The target was a cupin from Streptomyces: MEPKEPISLDKALASFTECWSPRIVAAVNDYDVRIAKFEGEHVWHVHEDTDEFFLVLDGEVHLGLREPAGERTVVLTKGSVFTVPRGTYHKPSAPRRAEVLLFEPTGTLSVGDRHEEVPGHVDVTTGHALI

The starting design was a 76-residue minibinder: GKERILTLEQIKEIAKKLGPSAKIIQTDKSINLKSKDSNGRRMSAYLKKENGKWRLKAESENKPLKEVFEEFFKKQ

Backbone model:
């Protein structure tokens, strides 16, 4: 394996325009560090056995959460972090284009293990290689 | 390959070949196939219903997963 060089997130984000279409920028053990652009609505979905970490790099992200106590929305601004626990149905959305770093196991599907009907603008993927 | 379409029976066979950790989560429109390799690494595939069969739309980058799918695609 060739030695890796640092990856500029600014350059990586500049290399694609698609929203809801995560790119893998690094691997840490059996986890991906992914980046994505959020705008509009994702889909209500759940990862049954894995947590999902969000870090907002730019913009504003709204996470709908279906918890035992009821449905709520958390709002993340630049520099905010939040971990959606495994087993929690959630739906990311963004009123304007946002840039997000995700951390979750390699091979995790963007629409989780179970999901509501997937909108046409949502990319169903396990993450794309950064080219 | 050119064709990434499988029957439900073929998907069940793929799950058996992937091992006892393999699970099929099926709805009327989609199949999520999840498993773990011998090192505990997650393997995932997503198939969408298309004309009574199932088209492979996404898969993780695991060699055992890719090889099993290719084995079945070659039989088509």

The site lay mostly in target loops, chiefly from Gly107 to Thr126, with Asp30 and Asp49 also involved. It offered exposed backbone, the nonpolar side chains of Leu109, Val111 and Val124, and a polar stretch of Asp113, Arg114 and His115. The binder met it with four strands and their adjoining loops. All structures and binding effects described here were computed, and however reasonable they look, none was measured.

The first variant combined K29N and S60Y, both in binder loops, and came out far behind the start in the prediction. Lys29 had formed a salt bridge with target Glu117, and Ser60 had rested against target Thr126. The altered binder could not be placed reliably on the target, and the effects of the two changes could not be separated.

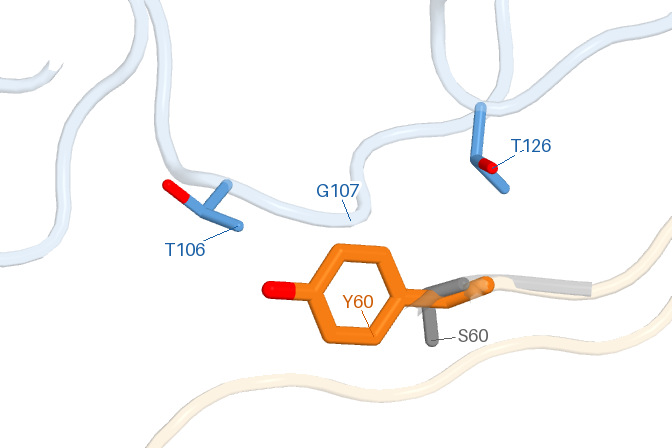
S60Y is shown with target Thr106, Gly107 and Thr126, with the old side chain in gray, the new one in orange and target residues in blue. The close-ups each come from a single predicted structure, whose polar contacts are dashed; some don't hold up in repeat predictions, and the text doesn't count them.

I25V with Y46L gave a large predicted loss. On the binder's first strand, Ile25 had lain against target Asp113 and Arg114. On the third, Tyr46 had contacted target Leu109, Val111, His115 and Val124 and hydrogen-bonded to His115. No dependable binding mode remained. Both replacements are smaller, and leucine lacks tyrosine's ring and hydroxyl, so either could have contributed.

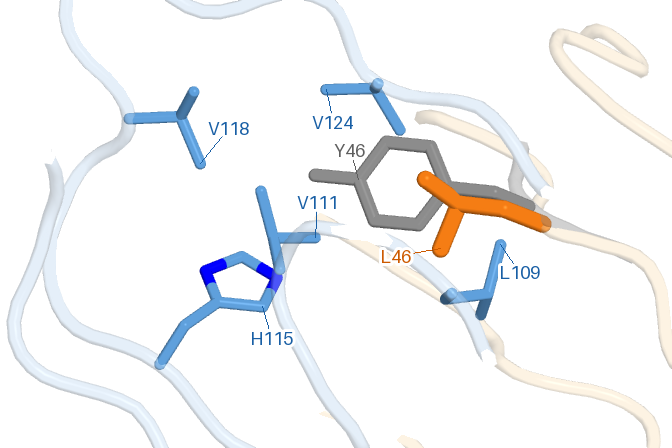
Y46L is shown with target Leu109, Val111, His115, Val118 and Val124.

Y46K alone was predicted to be strongly deleterious. The complex again became uncertain, this time through binder position 46 alone. A flexible, charged lysine is probably a poor substitute for a ring that can cover a nonpolar patch while offering a hydrogen bond to target His115.

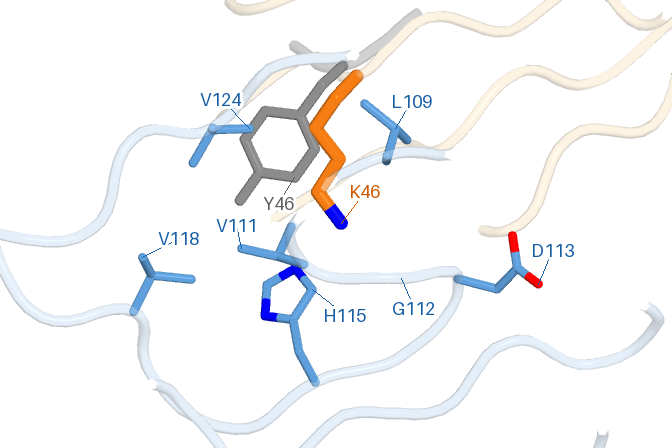
Y46K is shown with target Leu109, Val111, His115, Val124 and their neighbours.

With E59N, on the fourth strand, predicted affinity fell. The residue kept its backbone hydrogen bond to target Thr126, but contacts shifted elsewhere. Binder Asn32 traded its hydrogen bond to the target Gly112 backbone for one to Asp113. Binder Arg41 and Ser44 lost their packing against target Asp30 and Leu109, respectively, while binder Arg42 reached target Pro105. The loss may reflect a different seating of the sheet.

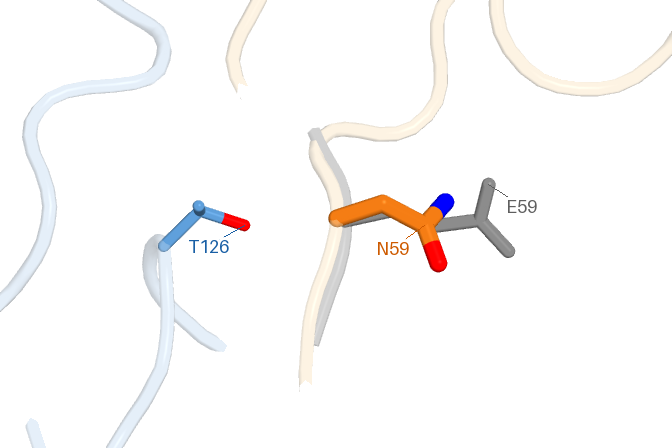
E59N is shown beside target Thr126.

S44G, on the third strand, brought a large predicted loss. Binder Ser44 had hydrogen-bonded to the backbone of target Gly107 and sat against Leu109, and without it the model found no convincing placement. Glycine removes the hydroxyl and also tends to destabilize strands, either of which could explain the result.

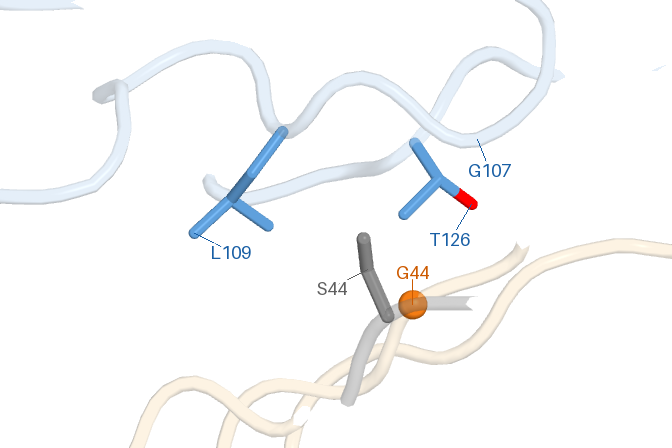
S44G is shown with target Gly107, Leu109 and Thr126.

S30Y, on the second strand, came out ahead in the prediction. Serine had only grazed target His115, whereas tyrosine lay against it and hydrogen-bonded to its backbone. Binder Arg42 also gained contact with target Pro105. The longer aromatic side chain apparently spanned a gap that serine could not, and this variant became the running best.

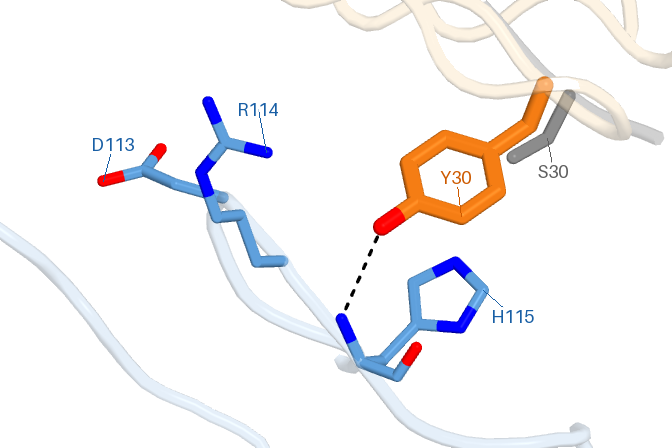
S30Y is shown with target Asp113, Arg114 and His115.

Combining I25D, K29N, Y30H and S44F made predicted affinity fall steeply from that running best. No reliable complex emerged. Aspartate at binder position 25 might be repelled by target Asp113, and phenylalanine could not reproduce binder Ser44's hydrogen bond to target Gly107. Binder Tyr30, the partner of target His115, was replaced too, as was Lys29, by now only marginally touching target Glu117. No single change could be blamed.

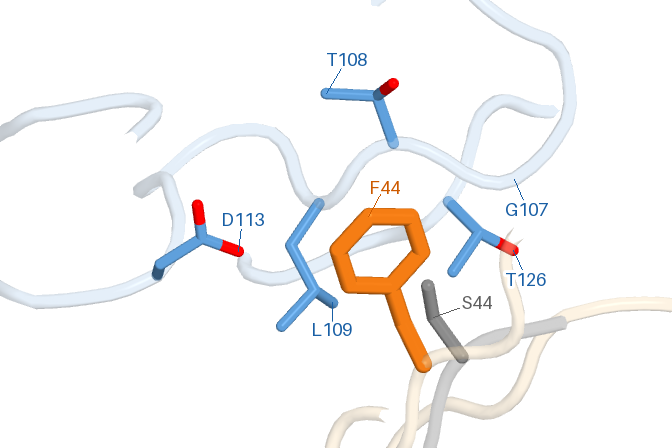
S44F is shown with target Gly107, Thr108, Leu109, Asp113 and Thr126.

The pair I25R and Y30D was predicted to be strongly deleterious. Binder Arg25 hydrogen-bonded to the target Asp113 backbone but brought its positive charge up against target Arg114. Binder Asp30 scarcely reached target His115, and binder Tyr46 lost its hydrogen bond to that histidine. Charge repulsion and a looser hold on His115 were both plausible causes.

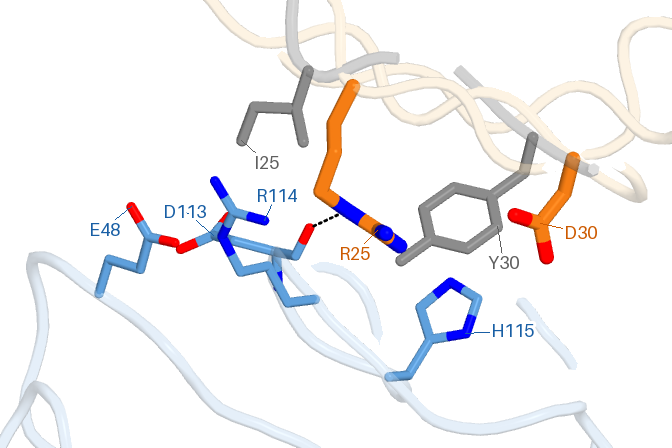
I25R and Y30D are shown with target Glu48, Asp113, Arg114 and His115.

K34H, on the second strand, was predicted to be roughly neutral and was not kept. Lysine had formed salt bridges with target Asp49 and Asp113, which histidine only brushed. Binder Arg42 left target Pro105 and gained a salt bridge with Asp113, which may have compensated.

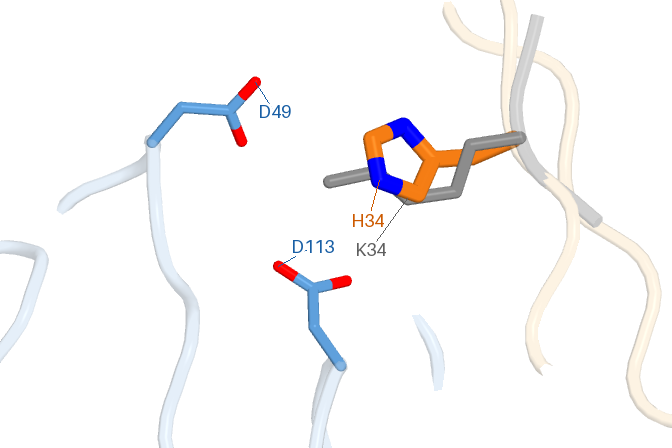
K34H is shown with target Asp49 and Asp113.

A variant carrying Y30H, K57E, E59D and S60R came out far behind in the prediction. Binder His30 still engaged target His115 and also hydrogen-bonded to the Asp113 backbone. Binder Asp59 kept the backbone bond to target Thr126, while position 57 lost a faint contact with target Val124. Binder Arg60 reached target Thr106, Gly107 and the Thr126 backbone and formed a salt bridge with target Asp32, but sat near the like charge of target Arg34. That repulsion may have mattered, though the contacts did not clearly explain so large a loss.

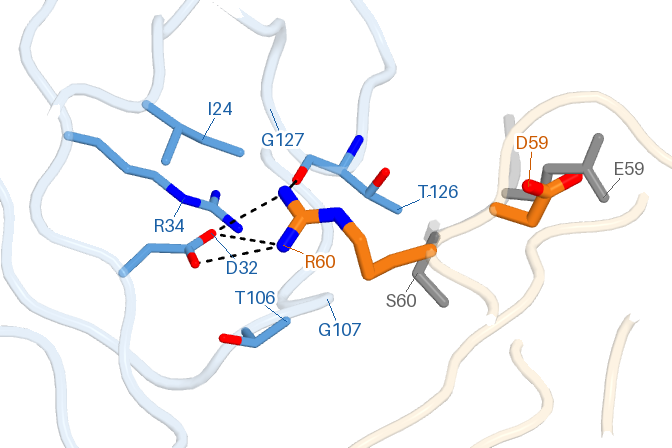
S60R and E59D are shown with target Asp32, Arg34, Thr106, Gly107, Thr126 and their neighbours.

T27D with K29S, in the loop between the first two strands, gave a predicted gain. Binder Thr27 and Lys29 had made only glancing contact with target Arg114 and Glu117, respectively, and neither replacement touched the target consistently. The contacts therefore offered no explanation, although loop shape or overall charge might have played a part. Both changes joined S30Y in the running best.

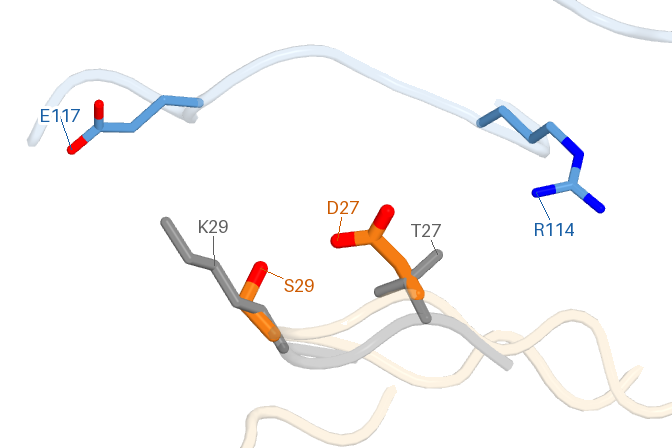
K29S and T27D are shown with target Arg114 and Glu117.

Predicted affinity fell sharply with Y30G, R41Y, S44N and A58I together. In the running best, binder Tyr30 had held target His115, binder Arg41 had engaged target Asn29 and Asp30, binder Ser44 had met target Gly107 and Leu109, and binder Ala58 had touched target Val124. The variant had no trustworthy placement. Removal of the ring or crowding at the two small residues could have contributed, but no change was isolated.

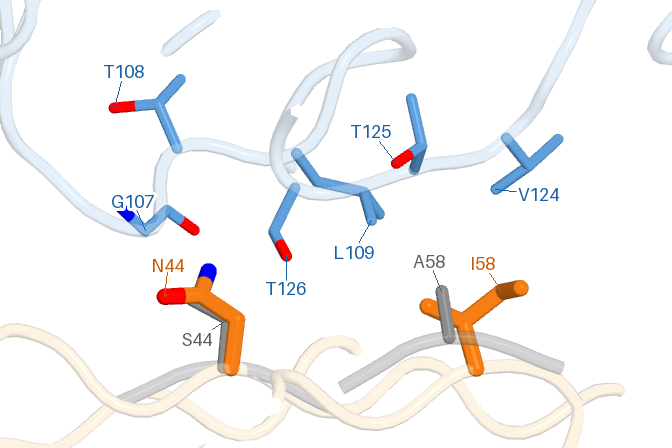
S44N and A58I are shown with target Gly107, Thr108, Leu109, Val124, Thr125 and Thr126.

S21T with N39K left the prediction about level, and neither was carried forward. These binder loop positions had no lasting contact with the target before or after. Elsewhere, binder Arg42 gained contact with target Thr50 and binder Arg41 let go of target Asn29 and Asp30, suggesting that this part of the interface could rearrange at little cost.

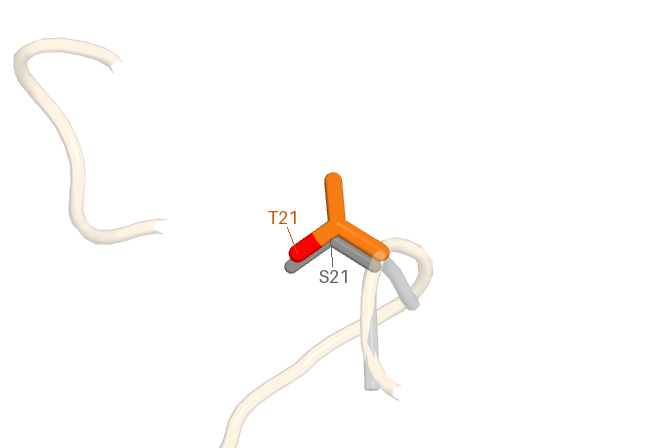
S21T is shown, with no target residue near enough to be drawn.

I25L with E59P produced a predicted loss. Binder Leu25 kept contact with target Asp113 but not Arg114. Binder Pro59 lost the backbone hydrogen bond to target Thr126, possibly because proline has no amide hydrogen and distorts strands. Binder Asn32 and Ser44 also lost their bonds to the target backbone at Gly112 and Gly107, and binder Arg41 came away from target Asp30. Proline was a likely cause, but it was not tested alone.

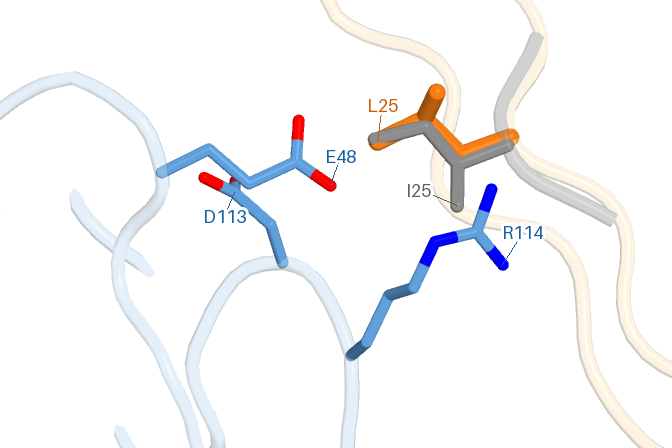
I25L is shown with target Glu48, Asp113 and Arg114.

Together, N32Q, K34H, M43I and F73I were predicted to be beneficial, and all entered the running best. On the second strand, binder Gln32 preserved the hydrogen bond to the target Gly112 backbone and added packing against Leu109 and Asp113. Binder His34 gave up lysine's salt bridges. Binder positions 43, on the third strand, and 73, on the second helix, made no persistent target contact before or after. Binder Arg42 and Ser60 lost their packing against target Pro105 and Thr126. Since K34H had been about neutral on an earlier design, glutamine's extra reach was an appealing explanation, but effects of the isoleucines on the fold could not be excluded.

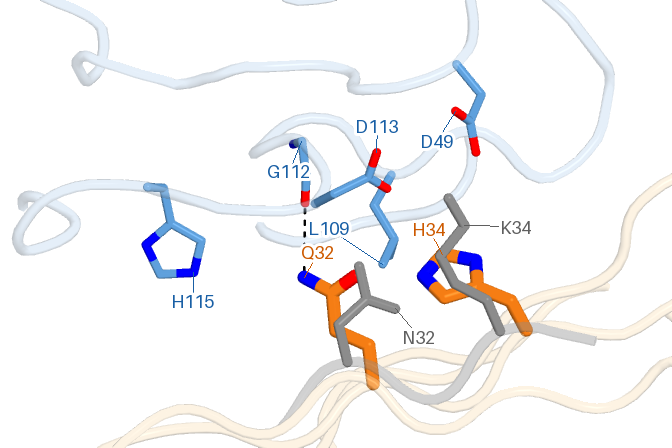
N32Q and K34H are shown with target Asp49, Leu109, Gly112, Asp113 and His115.

S60F came out far behind the running best in the prediction. Serine had lightly touched target Gly107 and Thr126, and phenylalanine merely skimmed Thr126, so the contacts explained little. The variants carrying tyrosine or arginine here had also fared badly, albeit with other changes, which suggested that this binder loop tolerates bulk poorly.

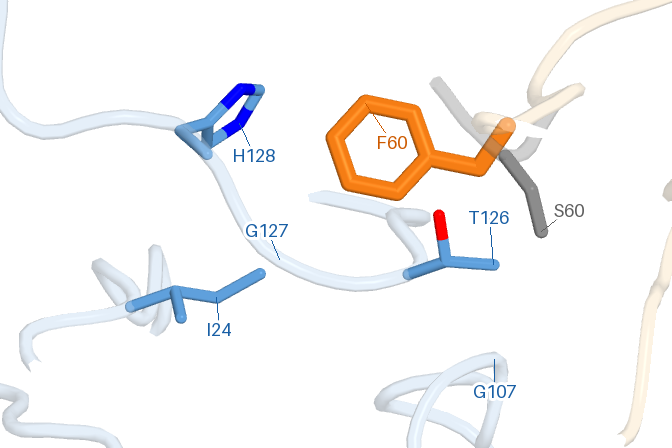
S60F is shown with target Ile24, Gly107, Thr126, Gly127 and His128.

The best design overall carried T27D, K29S, S30Y, N32Q, K34H, M43I and F73I. It came out far ahead of the start in the prediction, with a confidently modelled interface.

Its sequence was: GKERILTLEQIKEIAKKLGPSAKIIQDDSYIQLHSKDSNGRRISAYLKKENGKWRLKAESENKPLKEVFEEFIKKQ

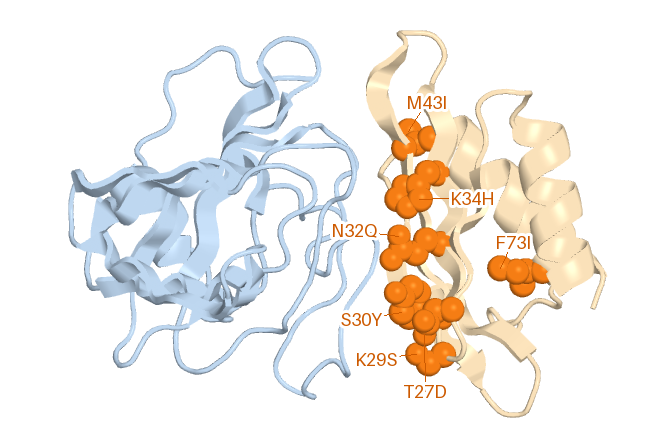
The whole final complex is shown with the target in pale blue, the binder in pale orange and the side chains that differ from the start as orange spheres.

For this target, the predictions favored tyrosine at binder position 46, covering target Leu109, Val111, His115 and Val124, and another at position 30, against His115. They favored hydrogen bonds along the target loops: from a small serine at binder position 44 to Gly107, from an amide side chain at 32 to Gly112, and from the backbone at 59 to Thr126. The best design had glutamine at 32, kept glutamate at 59 and retained a nonpolar isoleucine at 25 beside target Asp113. The salt bridges of binder Lys29 and Lys34 appeared dispensable. Single changes argued against lysine at binder position 46, glycine at 44, asparagine at 59 and phenylalanine at 60. With less certainty, combined changes argued against charge at 25, loss of tyrosine at 30, larger side chains at 44 or 60, and proline at 59.